Side-chain replacements in a nanobody against a RelE/ParE family toxin

The target was a type II toxin-antitoxin system RelE/ParE family toxin from unclassified Candidatus Micrarchaeota.

Target sequence: MYGIEFDSAWDRYFEKLAPDIQKRIWKKILRIKDGLPGRHLHYGIDYFVEEVGQYRVCYKSFEVKKVRRLYFVGDHKEYEKWMRGL

Starting nanobody, numbered sequentially along the chain: EVQLVESGGGLVQAGGFLRLSCELRGSTSSSYNMAWFRQAPGKEREFVAGMDSSPYYAEFVKGRFTISRDNAKSTVYLQMSSLKPEDTAIYFCARGIKGGGLTSPEDVQYWGRGTQVTVSS

Computed backbone of the complex, before any changes:
């Protein structure tokens, strides 16, 4: 099991989601907490990404501390914009 | 940044009253599910009372506590009455996702730092 943290910017993205979408995202977050094997973003970027329908959840996994920190959630357009700002 | 700021804890005699307050800061929505949990020494954190569109309570409350909300101040209150020594615990304010009940610690997205309530016999 991992500790779950939320980046200071997380709620800016999460807050605009409708309640039913928030519920689906939250279920995925619980799986991330349980140690869901993550897929790395390309090109040496230290983020993992999970898909929930059209939405993407991005997090970092800190194995020594056993913490996963969530940074972003959004649809694929917002995700591509977020990635470009990395 | 989302923050939960608790106040109102303290020492009170059995049969007494306390009012806990929790201000939600850094959020633009009052539709989030807010709740109070408590943790006594050596015990797991347990649900006490919650507020979505209406209040809901753990069975052990038995009408002794009342949760209320002031949306203009983004603040949730827990009015505690008929306090017993077994109510002694750290009380935590919690925010969950929008909609649905918040009764399990694993569904809490943000925790407050907690406020100590001590009920002497």
């Amino acid at each position: 099991m991992y500790g779950i943290e939320f980046d200071s910017a997380w709620d800016r993205y999460f807050e605009k989601l409708a309640p039913d979408i928030q519920k689906r995202i939250w279920k995925k977050i619980l799986r991330i907490k349980d140690g869901l094997p993550g897929r790395h973003l390309h090109y040496g970027i230290d983020y993992f990404v999970e898909e929930v329908g059209q939405y993407r959840v991005c997090y970092k996994s800190f194995e020594v501390k056993k913490v996963r920190r969530l940074y972003f959630v959004g649809d694929h357009k917002e995700y591509e914009k977020w990635m470009r700002g990395l | 940044e989302v923050q939960l700021v608790e106040s109102g804890g303290g020492l009170v005699q059995a049969g007494g009253f306390l009012r806990l307050s929790c201000e939600l800061r850094g959020s633009t929505s009052s539709s989030y599910n807010m709740a109070w949990f408590r943790q006594a020494p050596g015990k797991e954190r347990e649900f006490v009372a919650g507020m979505d569109s209406s209040p809901y309570y753990a069975e052990f409350v038995k009408g002794r506590f009342t949760i209320s909300r002031d949306n203009a101040k983004s603040t949730v209150y827990l009015q505690m009455s008929s306090l017993k020594p077994e109510d002694t615990a750290i009380y935590f304010c919690a925010r969950g996702i929008k909609g649905g009940g918040l009764t399990s610690p694993e569904d809490v997205q943000y925790w407050g730092r907690g406020t100590q309530v001590t009920v002497s016999s």

All structures and effects on binding were computed, and none was measured.

When Tyr32→Leu + Asp107→Glu + Val108→Lys was introduced into the binder, predicted binding weakened greatly. In the starting design, Tyr32 of CDR1 lay against target Glu15, while in CDR3 Asp107 hydrogen-bonded to target Trp26 and Val108 grazed the same ring. The variant had no reliable placement on the target, so no single replacement could be blamed. The starting design remained the running best.

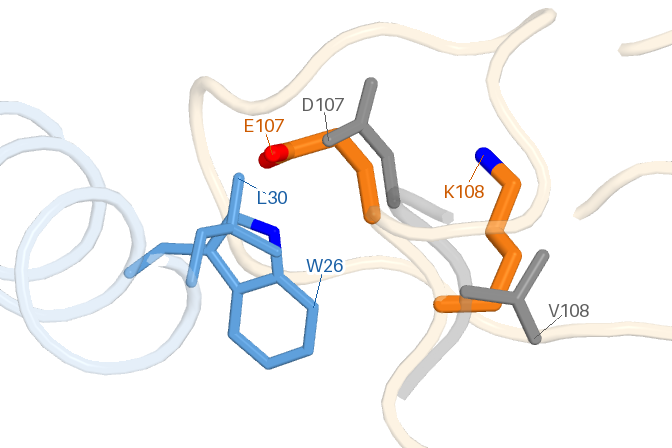
Asp107→Glu and Val108→Lys laid onto the earlier pose near target Trp26 and Leu30, with old side chains gray, new ones orange and target residues blue. Throughout, dashed lines are the polar contacts of just the one model drawn; a bond that most other predictions lack is treated as absent in the text.

Against the running best, Tyr32→Phe + Gln109→Met was predicted to make a better binder. Phe32 gave up the tyrosine's contact with target Glu15, and Met109 in CDR3 rested on target Phe6, Phe14 and Trp26, as glutamine had. Elsewhere, binder Ser27 gained a hydrogen bond to target Asp11, and binder Arg95 a salt bridge to target Glu15. A flexible, nonpolar methionine plausibly suited the aromatic patch better than an amide, although the pair could not be separated here. Both replacements were carried forward.

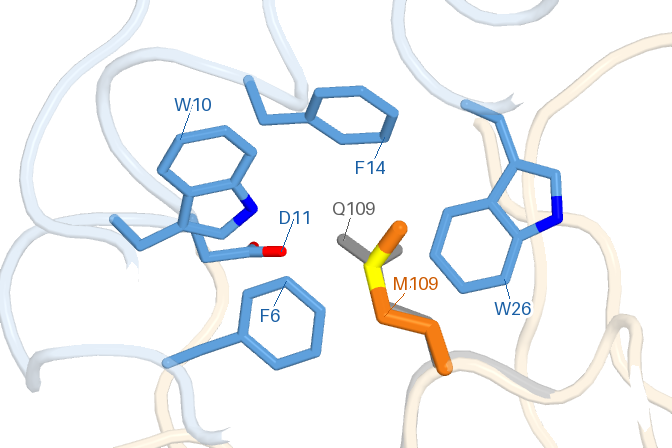
Gln109→Met beside target Phe6, Trp10, Asp11, Phe14 and Trp26.

With Asp107→Glu alone, the binder's modelled hold on the target loosened sharply. The aspartate had hydrogen-bonded to target Trp26, whereas the glutamate variant could not be positioned with confidence. Since the charge was unchanged, the extra methylene may have made the side chain too long for this site. The variant was dropped.

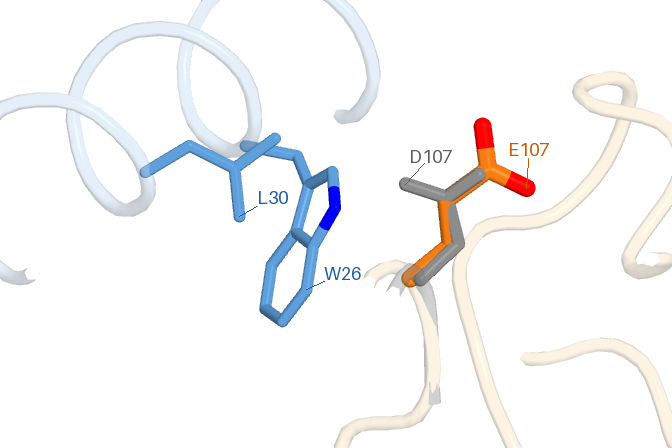
Asp107→Glu laid onto the earlier pose near target Trp26 and Leu30.

Introducing Thr28→His + Tyr110→Trp greatly weakened predicted binding. Thr28 in CDR1 had hydrogen-bonded to target Glu15, and Tyr110 in CDR3 had leaned on target Phe6. Both new side chains were bulkier and either might have crowded the interface, but no dependable complex emerged to distinguish them. Neither was kept.

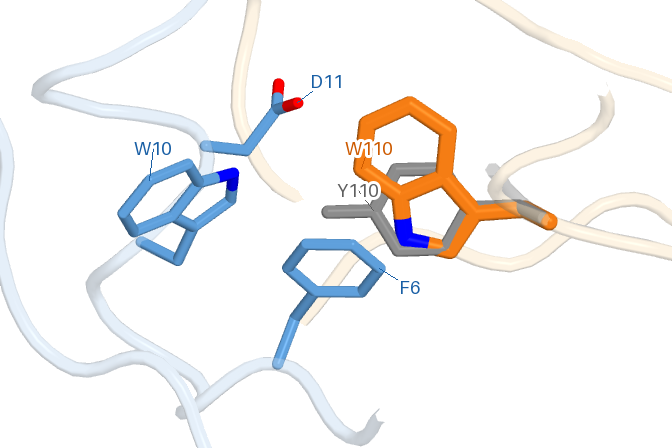
Tyr110→Trp laid onto the earlier pose near target Phe6, Trp10 and Asp11.

Relative to the running best, Thr28→Arg + Arg95→Pro + Ile97→Met left a far poorer predicted binder, with no trustworthy pose. Thr28 had bonded to target Glu15. In CDR3, Arg95 had formed salt bridges with target Asp11 and Glu15, and Ile97 had nestled against target Phe14, Gln22, Lys23 and Trp26. Proline cannot pair with acids and restricts the backbone, making it a plausible but unproven cause. The set was discarded.

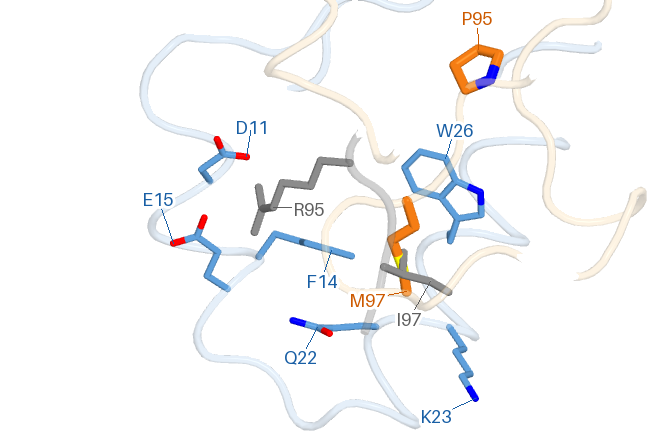
Ile97→Met and Arg95→Pro with target Asp11, Phe14, Glu15, Gln22, Lys23 and Trp26.

With Ser29→Asn present in CDR1, the computed hold loosened. Serine had touched target Glu15 and hydrogen-bonded to it through the binder's backbone. Asparagine preserved both interactions and added a bond to the Glu15 backbone, so the contacts did not explain the decline. Serine was retained.

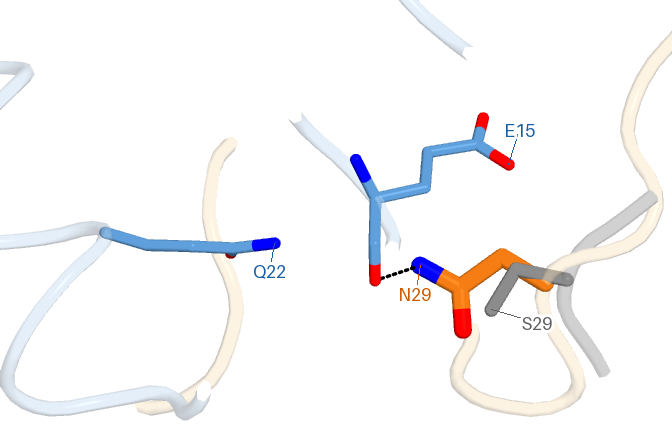
Ser29→Asn beside target Glu15 and Gln22.

When Ile97→Tyr was introduced, predicted binding improved. Tyrosine met the same target residues as isoleucine: Phe14, Gln22, Lys23 and Trp26. The gain therefore probably came from a closer fit, with a broad ring covering more of the aromatic surface and the aliphatic parts of the glutamine and lysine. This variant became the running best.

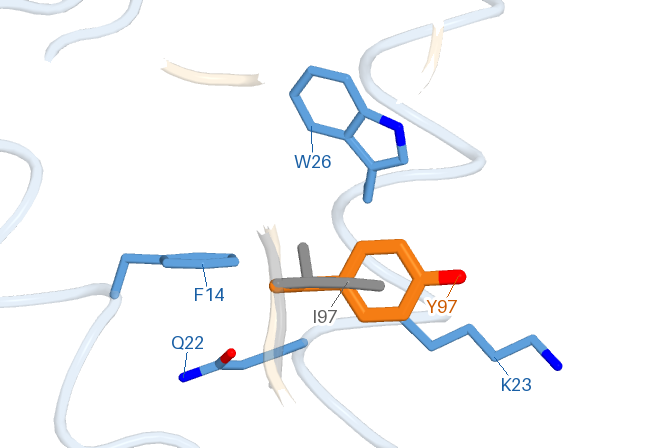
Ile97→Tyr among target Phe14, Gln22, Lys23 and Trp26.

Against the running best, Thr28→Leu + Tyr97→Arg + Tyr110→Phe was predicted to give a much poorer binder, and its position on the target was uncertain. By then Thr28 only brushed target Glu15, while Tyr110 still lay on target Phe6. Arginine at 97 replaced a well-packed ring with a positive charge at a largely nonpolar site next to target Lys23. That seemed the likeliest liability, though it was not isolated. None of the replacements was kept.

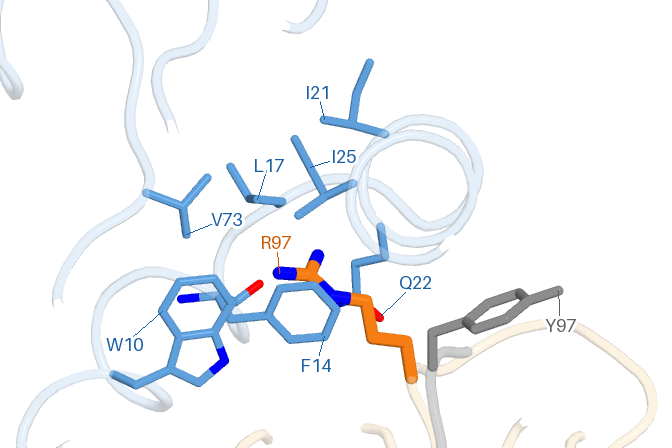
Tyr97→Arg laid onto the earlier pose with target Trp10, Phe14, Leu17, Ile21, Gln22, Ile25 and Val73.

Once Glu106→Val was present in CDR3, the predicted hold loosened greatly and no convincing pose remained. The glutamate had made only glancing contact with target Trp26 and Leu30, too little to account for such a loss. A β-branched, nonpolar residue may have disturbed the shape of the loop. Glutamate stayed.

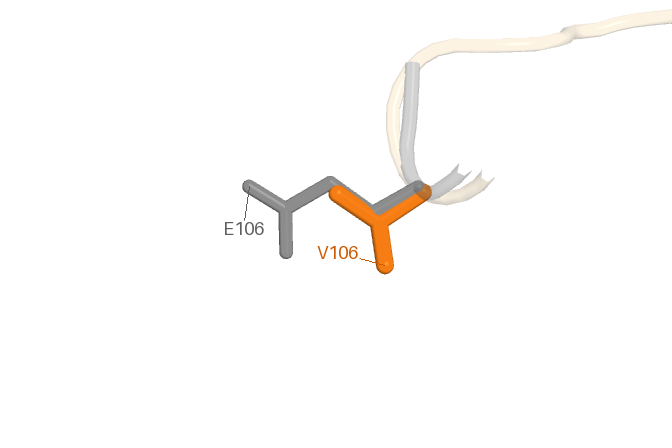
Glu106→Val laid onto the earlier pose, with no target residue close enough to be drawn.

When Tyr97→Val was introduced, modelled binding weakened greatly. Valine still touched target Phe14, Gln22 and Trp26 but no longer reached Lys23. Together with the gain on going from isoleucine to tyrosine, this suggested that the site rewarded a side chain large enough to fill it. Tyrosine was retained.

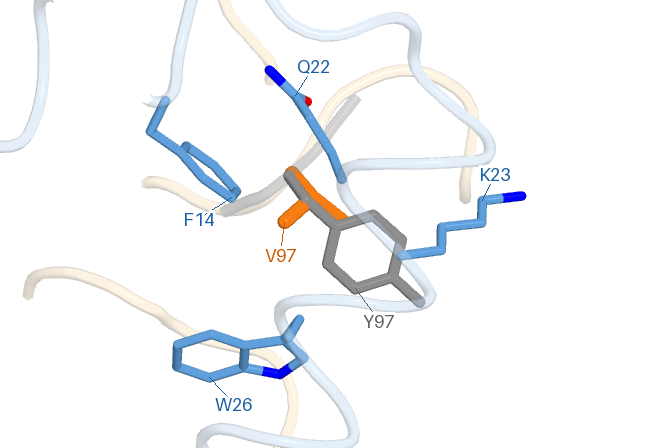
Tyr97→Val among target Phe14, Gln22, Lys23 and Trp26.

Compared with the running best, the reversion Met109→Gln left a far poorer predicted binder. Methionine had covered target Phe6, Phe14 and Trp26, and the glutamine variant found no reliable pose. This supported a preference for a nonpolar side chain on that patch. Glutamine had been accommodated in the starting design, however, so the size of the penalty apparently depended on the other replacements. Methionine stayed.

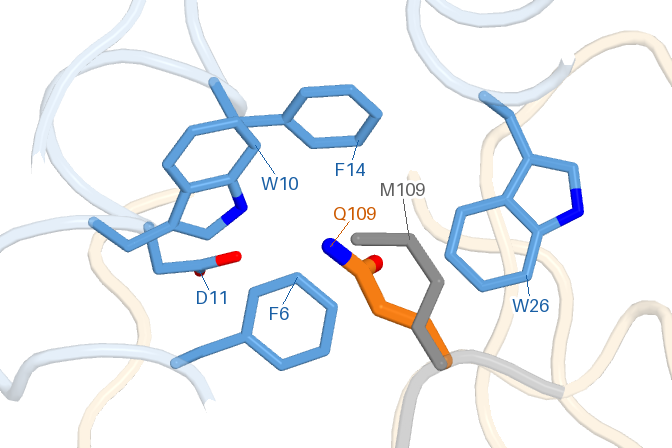
Met109→Gln laid onto the earlier pose near target Phe6, Trp10, Asp11, Phe14 and Trp26.

With Arg95→Lys + Asp107→Pro present, the predicted hold stayed about the same. Lysine kept the salt bridge to target Glu15 but lost the one to Asp11, and proline merely skimmed target Trp26, to which aspartate had hydrogen-bonded. Meanwhile, binder Thr28 gained side-chain and backbone hydrogen bonds to Asp11, and the backbone of binder Glu106 bonded to Trp26. These new bonds may have offset the losses. The running best was not replaced.

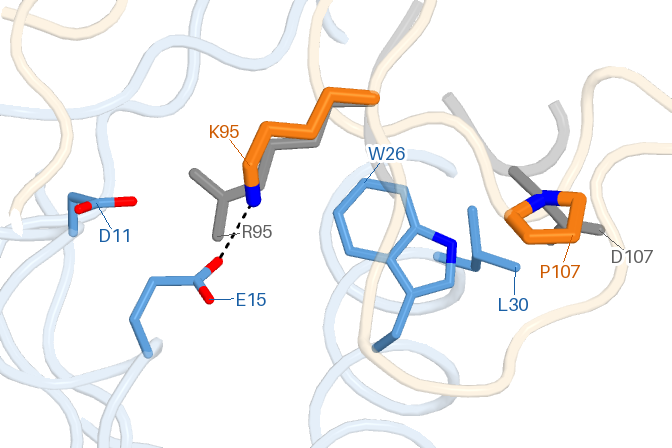
Arg95→Lys and Asp107→Pro with target Asp11, Glu15, Trp26 and Leu30.

Introducing Gly101→Ser into CDR3 improved predicted binding. Neither residue made lasting contact with the target, so the contacts offered no explanation. Serine allows fewer backbone conformations than glycine and may have steadied the loop. The replacement was carried forward.

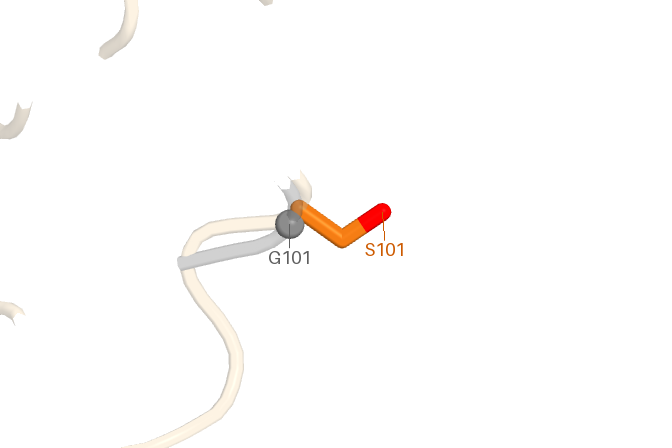
Gly101→Ser, with no target residue close enough to be drawn.

Against the running best, Ser27→Gly + Arg95→Lys + Gly99→Leu was predicted to leave a much poorer binder, which could not be placed with confidence. Ser27 in CDR1 had hydrogen-bonded to target Asp11 and Glu15, Arg95 had paired with Asp11, and Gly99 in CDR3 had lightly touched target Pro19. Lysine at 95 had been tolerated in another combination, so the missing serine hydroxyl or the added leucine bulk seemed more suspect, though neither was proven responsible. The set was dropped.

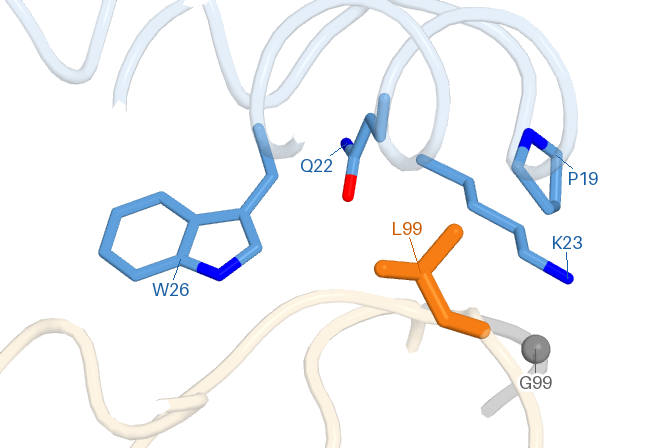
Gly99→Leu laid onto the earlier pose near target Pro19, Gln22, Lys23 and Trp26.

With Ser29→Gln in place, the computed hold loosened. Glutamine still lay against target Glu15, but the hydrogen bond from the binder's backbone was gone. Asparagine had kept that bond and also fared worse, so the shared drawback was more plausibly a larger side chain where serine fitted well. Serine again stayed.

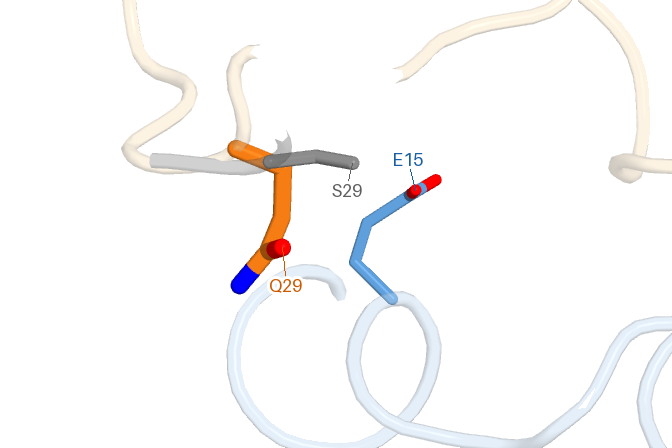
Ser29→Gln beside target Glu15.

When Tyr110→Arg was introduced, predicted binding weakened greatly. Arginine kept the contact with target Phe6 and added a salt bridge to target Asp11. However, binder Ser27 and Arg95 both lost their bonds to Asp11, and binder Tyr97 came away from target Phe14. The new charge appeared to compete for an acid that was already engaged, unsettling the neighbouring contacts. It was not kept.

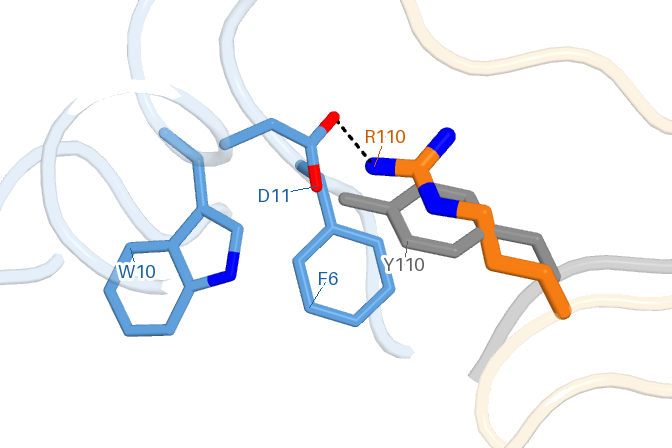
Tyr110→Arg beside target Phe6, Trp10 and Asp11.

Relative to the running best, Ser27→Ile gave a far poorer predicted binder with no dependable pose. Serine had hydrogen-bonded to target Asp11 and Glu15, whereas isoleucine has no hydroxyl and would set nonpolar bulk beside those carboxylates. This result, consistent with the earlier glycine-containing variant, suggested a need for a small hydrogen-bond donor. Serine was retained.

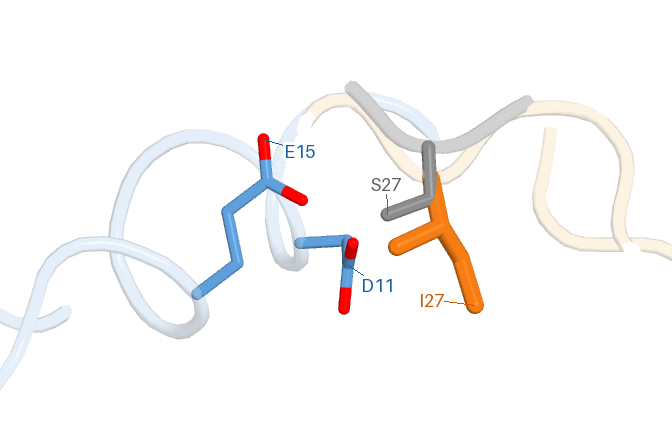
Ser27→Ile laid onto the earlier pose near target Asp11 and Glu15.

With Ser53→Lys + Pro105→Glu + Asp107→Asn present, the predicted hold tightened. Positions 53 in CDR2 and 105 in CDR3 had no steady contact with the target before or after. Asn107 only grazed target Trp26, and the aspartate's hydrogen bond gave way to one from the backbone of binder Glu106, as in the Pro107 variant. The loop may have settled more favorably against Trp26, but no individual replacement could be credited. The whole set was carried forward.

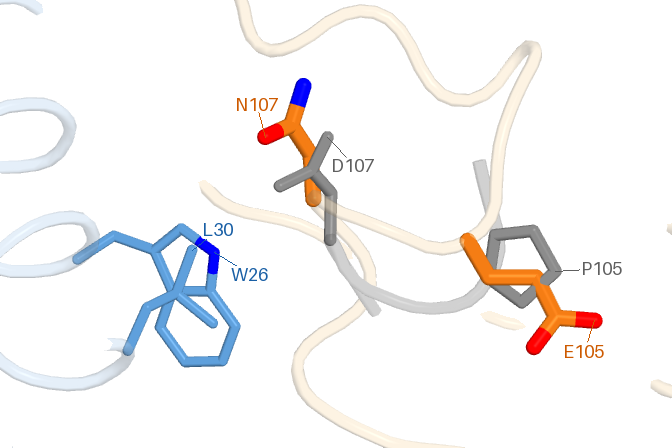
Asp107→Asn and Pro105→Glu near target Trp26 and Leu30.

This last variant was the best overall, with a confidently modelled interface and far better predicted binding than the starting design. It carried Tyr32→Phe + Ser53→Lys + Ile97→Tyr + Gly101→Ser + Pro105→Glu + Asp107→Asn + Gln109→Met.

Final sequence: EVQLVESGGGLVQAGGFLRLSCELRGSTSSSFNMAWFRQAPGKEREFVAGMDKSPYYAEFVKGRFTISRDNAKSTVYLQMSSLKPEDTAIYFCARGYKGGSLTSEENVMYWGRGTQVTVSS

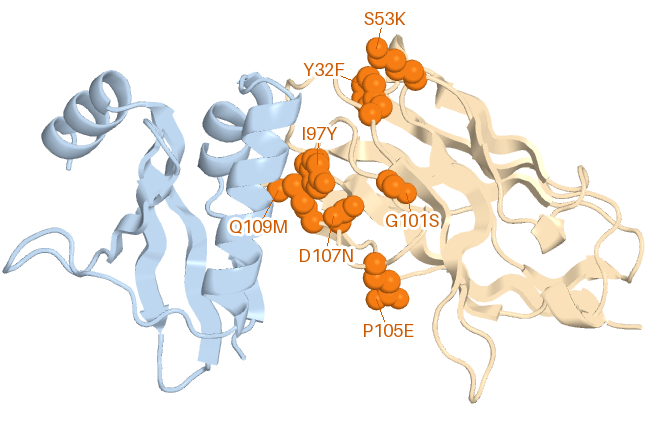
The whole final complex, with the target pale blue, the binder pale orange and side chains that differ from the start as orange spheres.

The predictions favored a binder that covered the target's aromatic patch of Phe6, Phe14 and Trp26 with large, uncharged CDR3 side chains: a ring at 97, methionine at 109 and tyrosine at 110. The adjoining target acids, Asp11 and Glu15, were best met by binder Arg95 and by small hydroxyl-bearing residues at 27 and 29. Binder Val2 also lay against Asp11, while binder Lys98, which was never varied, rested on target Pro19 and Gln22 and hydrogen-bonded to Gln22 and the Glu15 backbone. Target Trp26 could take its hydrogen bond from either binder Asp107 or the backbone of Glu106, and serine was preferred to glycine at binder position 101.

The predictions disfavored a small side chain at binder position 97, glutamine at 109, a competing positive charge at 110, nonpolar bulk at 27, larger amides at 29, valine at 106 and glutamate at 107. An added hydrogen bond or salt bridge did not by itself improve predicted binding, and counted for little when established contacts were lost in exchange.